Substitutions in a minibinder against ribonuclease VapC

The target is ribonuclease VapC from Alphaproteobacteria.

Target sequence: MRLLLDTHAIIWLTQDEPRLGQKARAACESAFAASDLLISTVTYYEIVDLVRKKRLERVIDVEQWRQRLLQIGVVEIPVSGAIAVSAARLEEFHKDPWDRIIVATALAETSAVVTADEDILDWRGTVERVDARC

Starting binder sequence: MTIDEIFDEAKKLAKSPKQQFRFDMFLFAIEYDPDDDDEFLSSLDDFTPEDIKELLENAEDFDNSKEFKKFFKKLKKKKKK

Here is the predicted structure of the unmutated complex.
Amino acid sequence: MRLLLDTHAIIWLTQDEPRLGQKARAACESAFAASDLLISTVTYYEIVDLVRKKRLERVIDVEQWRQRLLQIGVVEIPVSGAIAVSAARLEEFHKDPWDRIIVATALAETSAVVTADEDILDWRGTVERVDARC
Amino acid sequence: MTIDEIFDEAKKLAKSPKQQFRFDMFLFAIEYDPDDDDEFLSSLDDFTPEDIKELLENAEDFDNSKEFKKFFKKLKKKKKK
Repeated sequence: MRLLLDTHAIIWLTQDEPRLGQKARAACESAFAASDLLISTVTYYEIVDLVRKKRLERVIDVEQWRQRLLQIGVVEIPVSGAIAVSAARLEEFHKDPWDRIIVATALAETSAVVTADEDILDWRGTVERVDARC
Repeated sequence: MTIDEIFDEAKKLAKSPKQQFRFDMFLFAIEYDPDDDDEFLSSLDDFTPEDIKELLENAEDFDNSKEFKKFFKKLKKKKKK
């Protein structure tokens, strides 16, 4: 199964954070084995923002962190025009542009979203989800 | 070895994607740990392919990066004696 990790899920995975549940961790392991562990490039923007706000203690240099992810085989998905349009057109989804882009990216890549965000988990739309907490 | 070289060598030596995943995620967490462990970090220069191979072979047995780190420290002490 292809997995698109949202920003907190990839942070939890790479920091060995217990908040990432064991079922989610096992799913990430299986996706990694198939070269199907994905992140959106908006995650780099979000991590820079979190570092600036001192909400992340472990990530100091986001570009170096990005290069390590790519080196080990995590796949980044850029925000295409098609993804941007699709994100804007999601129905009955809350207005957070980053969540919209994450979900639209997962749909374009035929992937499940790994997330603890209840706005994504509880959305009635047709994206496949893995609860990051479990 | 440099940390870049360690990640690359582990990719060559891993016998399964599970070994590689566990090794990569645990080393990644240690690399970006804000609580520096100067003993472990200084020992990275002394990493050998055999050290990496032993860590990979045991990577599936560790529950977290702290266990991985402890195993490596124990391994390096044994080899220095």

All structures and binding outcomes here come from computational prediction, and none is measured.

Problem 1. The starting binder is the first reference for comparison. What does S to L at position 65, in its fifth helix, do? Solution. Predicted affinity is essentially unchanged, so the reference stays. Leucine keeps the backbone hydrogen bond and packing with target D16 but loses serine's side-chain hydrogen bond. New contacts, from binder Y32 to target Q64 and binder P34 to target L56, may compensate.

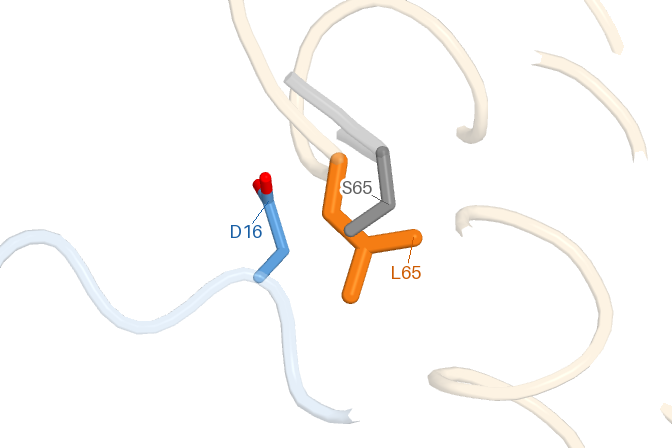
S to L at position 65 beside target D16, with the old side chain gray, the new one orange and target residues blue. Here and below, any dashes link polar atoms that lie close in one sampled model; the text goes by what most predictions agree on, which may be fewer bonds.

Problem 2. How does the binder fare with D to Y at position 4, in its first helix? Solution. Predicted affinity falls sharply. Aspartate forms a salt bridge with target R68 and a backbone hydrogen bond to target Q71, whereas the variant has no reliable pose. Losing the charge pair probably contributes.

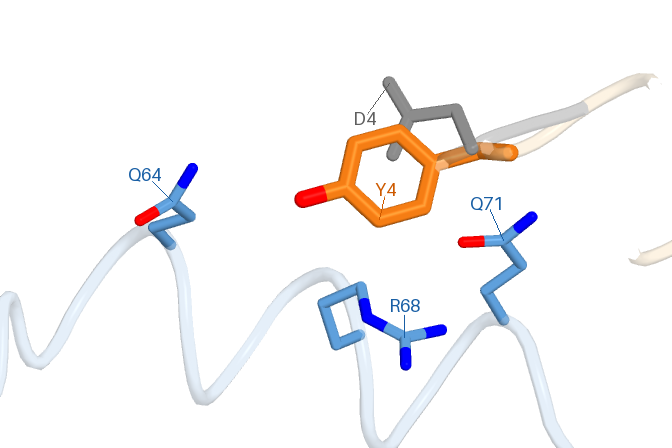
D to Y at position 4, with target Q64, R68 and Q71.

Problem 3. What follows from F to L at position 21, in the second helix? Solution. The variant is expected to be a much weaker binder. Phenylalanine lies against target L13, C28, E29 and F32. With leucine, the binder cannot be placed confidently, suggesting that this largely nonpolar patch needs the broad ring.

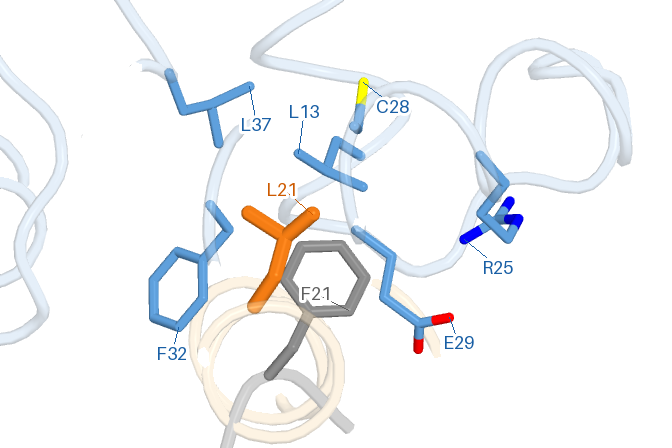
F to L at position 21, overlaid on the reference pose, with target L13, C28, E29 and F32.

Problem 4. What about F to Y at position 26, in the same helix? Solution. The modelled interaction holds about steady, and the reference stays. Either ring rests on target D16, and the added hydroxyl finds no target partner.

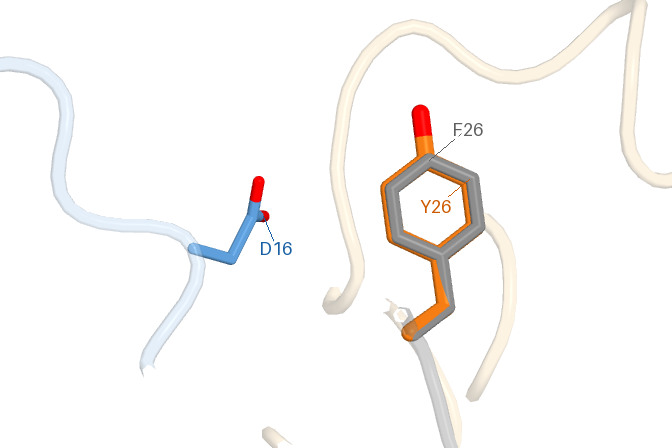
F to Y at position 26, beside target D16.

Problem 5. How does K to G at position 11, in the first helix, fare together with S to T at position 65? Solution. Predicted affinity decreases. Glycine loses lysine's hydrogen bond to the backbone of target Q71 and may loosen the helix. Threonine keeps serine's hydrogen bonds to target D16 but not its packing. Either substitution could be responsible.

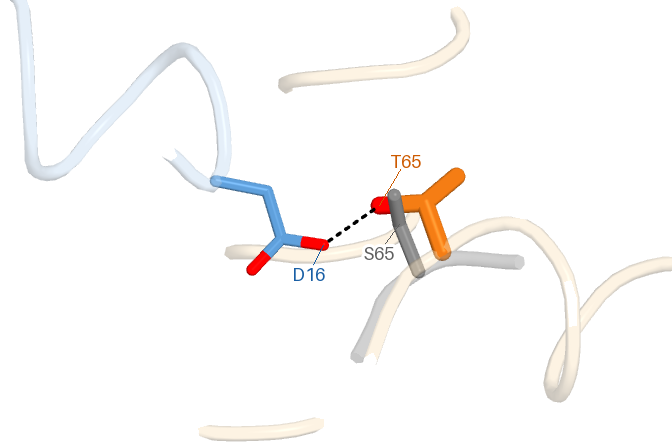
S to T at position 65, beside target D16.

Problem 6. What is the effect of P to M at position 17, early in the second helix? Solution. The modelled interaction gets far weaker. Proline touches target A33, while the methionine variant settles into no dependable pose. So modest a contact does not explain the size of the drop.

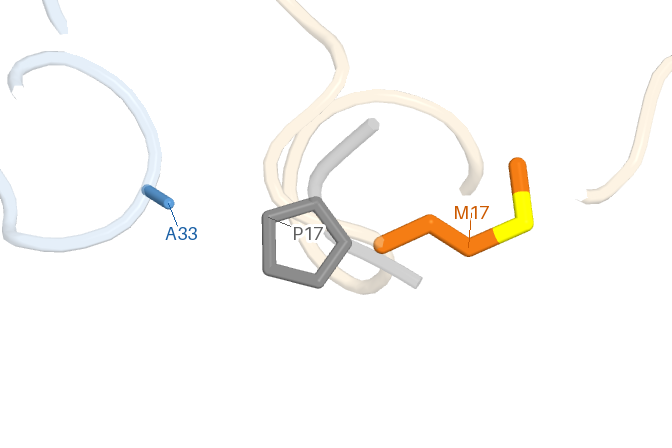
P to M at position 17, overlaid on the reference pose, with target A33.

Problem 7. What happens with A to L at position 29, late in the second helix? Solution. The substitution is computed to be highly unfavorable. Alanine sits against target Q15, with a hydrogen bond between its backbone and that of target T14. The variant's placement is uncertain, plausibly because leucine is too bulky for this close approach.

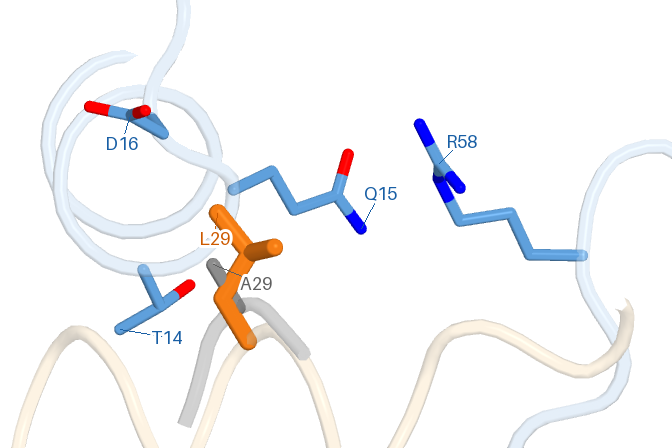
A to L at position 29, with target T14, Q15, D16 and R58.

Problem 8. How does F to I at position 7, in the first helix, compare? Solution. The variant is expected to be a weaker binder. Isoleucine keeps phenylalanine's packing on target R68 and I72 and adds Q71, while binder I3 and M25 also gain contacts. These gains do not explain the loss; perhaps a flat ring fits better than a branched chain.

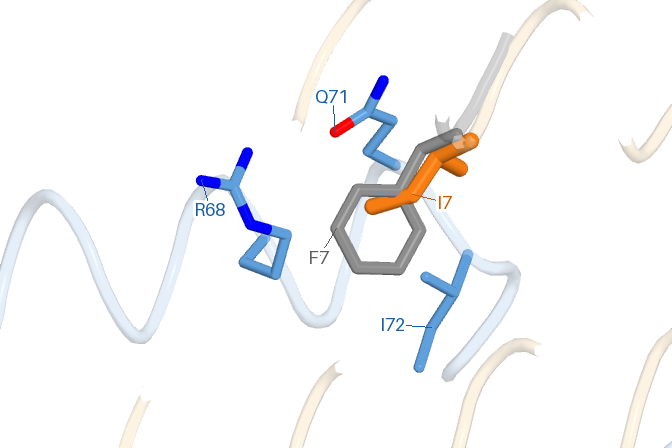
F to I at position 7, with target R68, Q71 and I72.

Problem 9. What does Y to M at position 32, late in the second helix, do? Solution. Predicted affinity rises, and this variant becomes the reference. Tyrosine packs on target W65, and methionine reaches both W65 and Q64. Its flexible, nonpolar chain probably adapts better to the surface around the tryptophan.

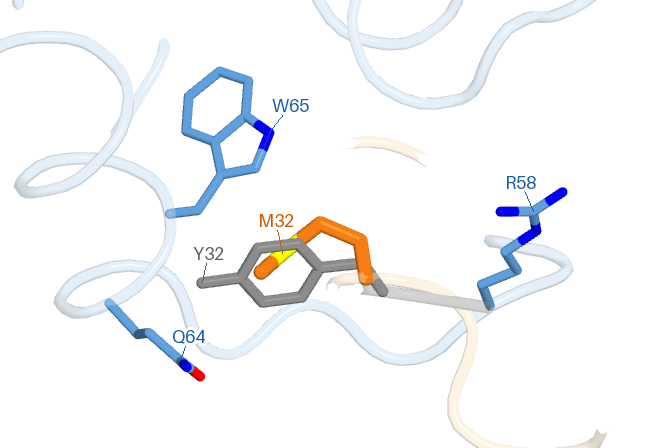
Y to M at position 32, with target R58, Q64 and W65.

Problem 10. With binder M32 in place, how does A to L at position 29 fare? Solution. Predicted affinity falls steeply. Alanine here touches target Q15 and D16 and makes the backbone hydrogen bond to T14, but leucine retains only Q15. Binder Q20 also loses target F32, and binder F28 loses target I72, as though the extra bulk shifts the helix.

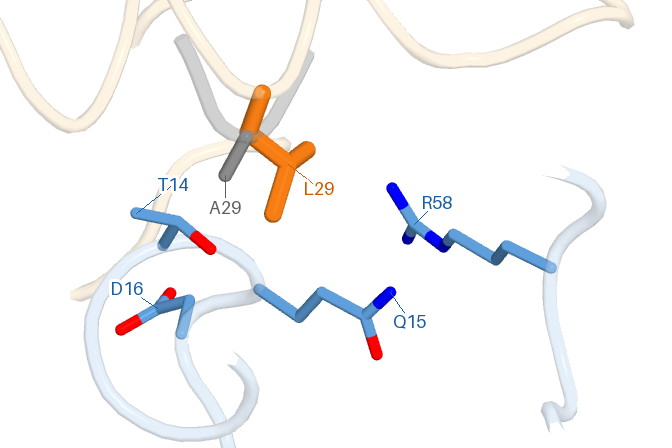
A to L at position 29 in the M32 binder, with target T14, Q15 and D16.

Problem 11. What comes of P to D at position 17? Solution. Predicted affinity stays about level, and the reference is kept. Aspartate touches target A33 as proline does, although binder Q20 loses target F32 and binder R22 loses its salt bridge to target E29. Proline itself appears dispensable.

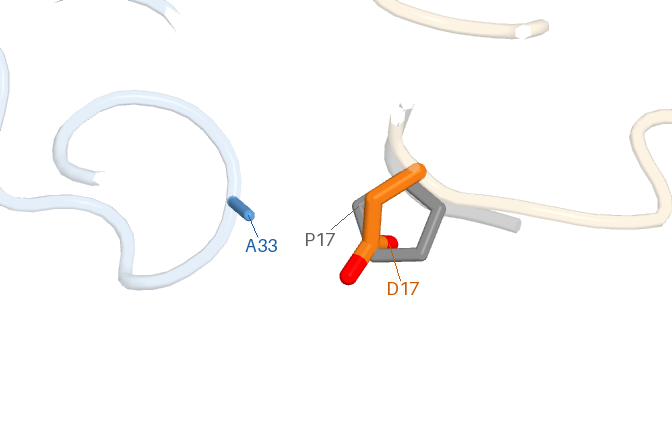
P to D at position 17, beside target A33.

Problem 12. What is the result of A to E at position 29? Solution. The modelled interaction gets weaker. Glutamate still touches target Q15 and gains a salt bridge to R58, but gives up alanine's contacts with T14 and D16. Binder R22 loses its salt bridge, and binder F26 and S65 each lose a contact with target D16. The new charge pair apparently cannot offset the disturbed fit.

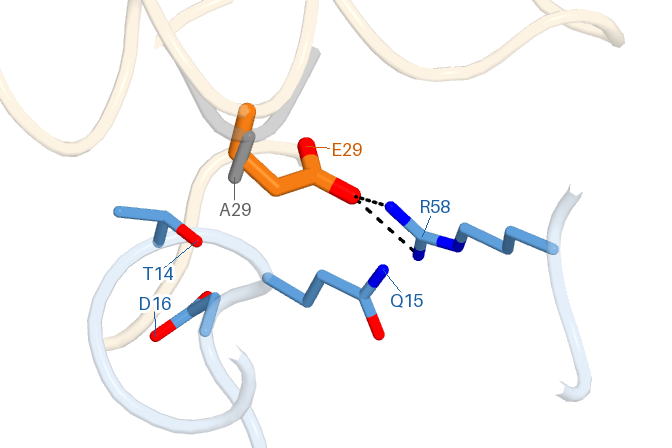
A to E at position 29, with target T14, Q15, D16 and R58.

Problem 13. How does F to Y at position 28, in the second helix, fare alongside M to Y at position 32? Solution. The pair is computed to be strongly unfavorable. Binder Y28 keeps phenylalanine's packing on target T14, W65, R68, L69 and I72 and adds hydrogen bonds to W65. Binder Y32 retains target W65 but loses Q64. Undoing variant 9 probably costs something, and burying a hydroxyl in a mostly nonpolar pocket may too, but position 28 is not tested alone.

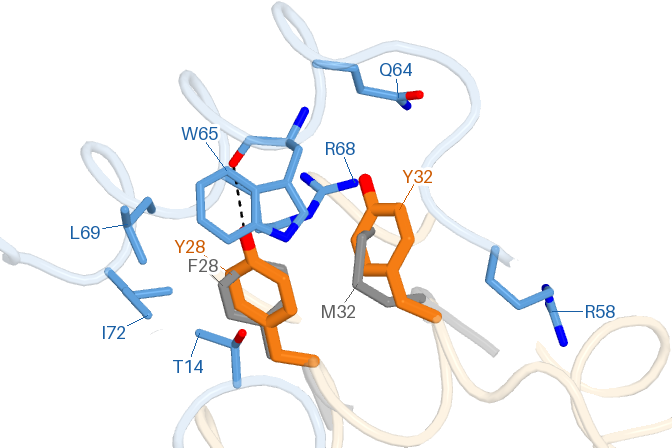
F to Y at position 28 and M to Y at position 32, with target T14, Q64, W65, R68, L69 and I72.

Problem 14. What does K to F at position 11 do? Solution. Predicted affinity decreases. Lysine's hydrogen bond to the backbone of target Q71 disappears, and the ring makes no lasting target contact. Together with variant 5, this suggests that the position needs a long hydrogen-bond donor.

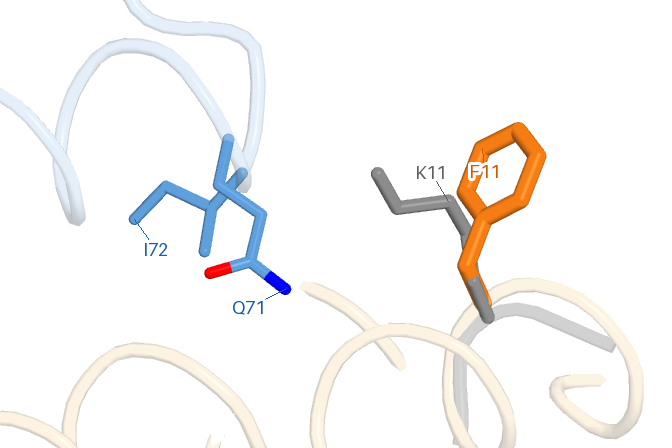
K to F at position 11, with target Q71 and I72.

Problem 15. What follows from D to Y at position 4 combined with F to W at position 7? Solution. The variant is expected to be a weaker binder. Tyrosine trades aspartate's salt bridge and hydrogen bond for packing on target R68 and Q71. Tryptophan keeps target R68 and I72 and adds Q71. Variant 2 makes the lost aspartate a likely cause, but tryptophan's own effect is unknown.

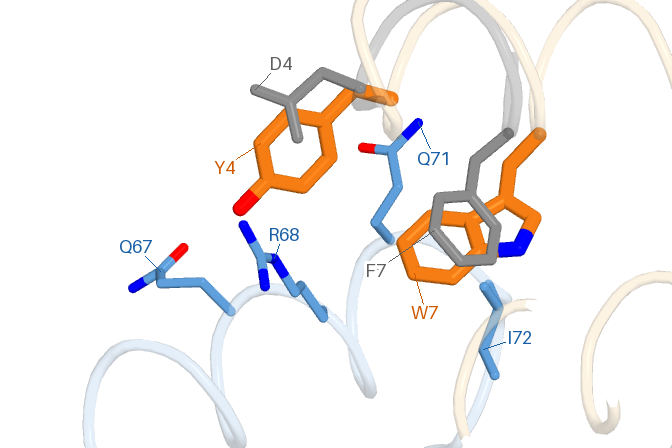
D to Y at position 4 and F to W at position 7, with target R68, Q71 and I72.

Problem 16. How does P to R at position 17 fare with K to H at position 18, its neighbor in the helix? Solution. Predicted affinity increases, making this the new reference. Where proline only touches target A33, arginine packs on F32 and A33 and hydrogen-bonds to their backbones and to S35. Histidine keeps lysine's packing on target E29, adds a hydrogen bond to it and reaches A33. These polar contacts plausibly outweigh the new proximity of binder E60 to the like-charged target E29, though neither substitution can be credited alone.

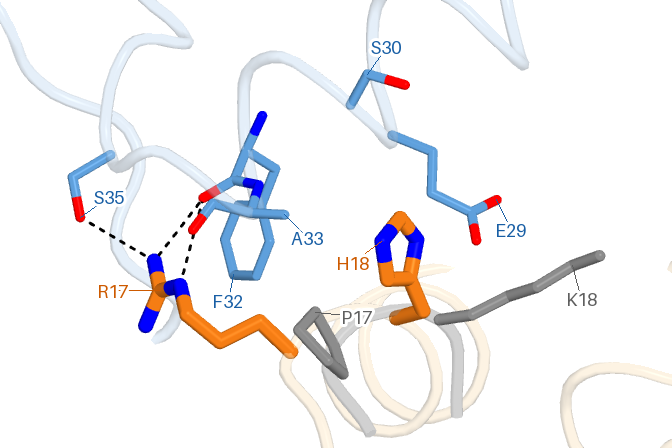
P to R at position 17 and K to H at position 18, with target E29, F32, A33 and S35.

Problem 17. What happens with Q to N at position 20, in the second helix, plus A to V at position 29? Solution. The modelled interaction gets much weaker. The shorter asparagine only grazes target F32, against which glutamine packs. Valine touches target T14 as well as alanine's partners Q15 and D16, while binder F26 loses target D16 and binder F7 loses target Q71. Crowding at position 29 would fit earlier variants, but either substitution may contribute.

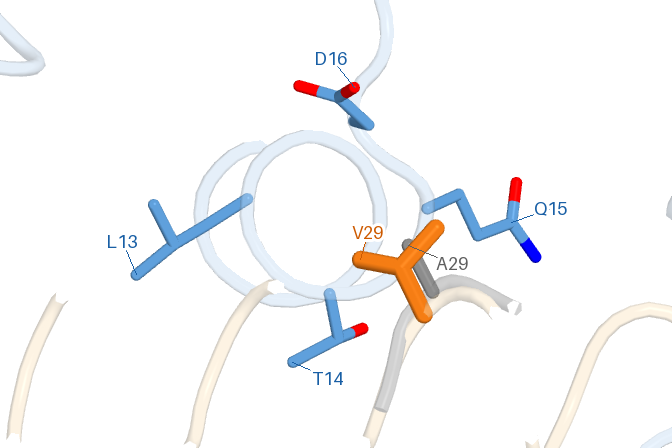
A to V at position 29, with target L13, T14, Q15 and D16.

The best design is variant 16, which carries Y to M at position 32, P to R at position 17 and K to H at position 18. It has a confidently modelled interface and is expected to be a much stronger binder than the starting design.

Final binder sequence: MTIDEIFDEAKKLAKSRHQQFRFDMFLFAIEMDPDDDDEFLSSLDDFTPEDIKELLENAEDFDNSKEFKKFFKKLKKKKKK

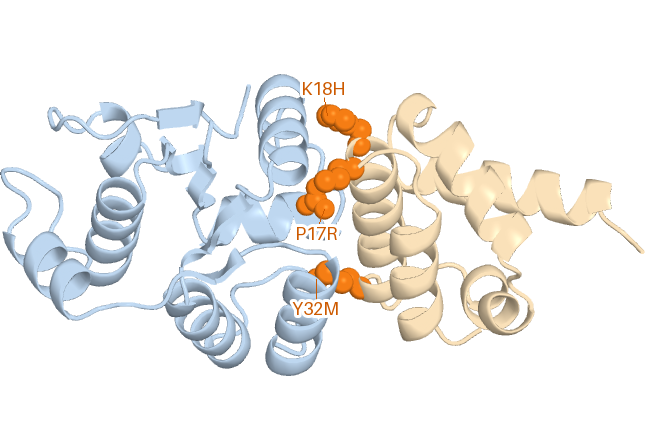
The final complex, with the target pale blue, the binder pale orange and side chains that differ from the start as orange spheres.

Against this target, the predictions favor a binder whose second helix supplies a nonpolar core: F21 against target L13, C28 and F32, F28 against target W65, L69 and I72, and flexible M32 beside target W65 and, in the final model, I60. Position 29 does best as a small alanine, close to target Q15 and D16.

Around that core, they favor acidic D4 opposite target R68, aromatic F7 on target R68 and I72, and K11 donating a hydrogen bond to the backbone of target Q71. Binder R17 and H18 together provide hydrogen bonds to target E29, F32, A33 and S35. Position 26 tolerates tyrosine, and position 65 tolerates leucine.

The predictions argue against enlarging position 29, replacing the rings at 7 and 21 with branched chains, placing methionine at 17, removing the charged side chains at 4 and 11, and pairing tyrosines at 28 and 32. An added contact is a poor guide when it disturbs the surrounding fit.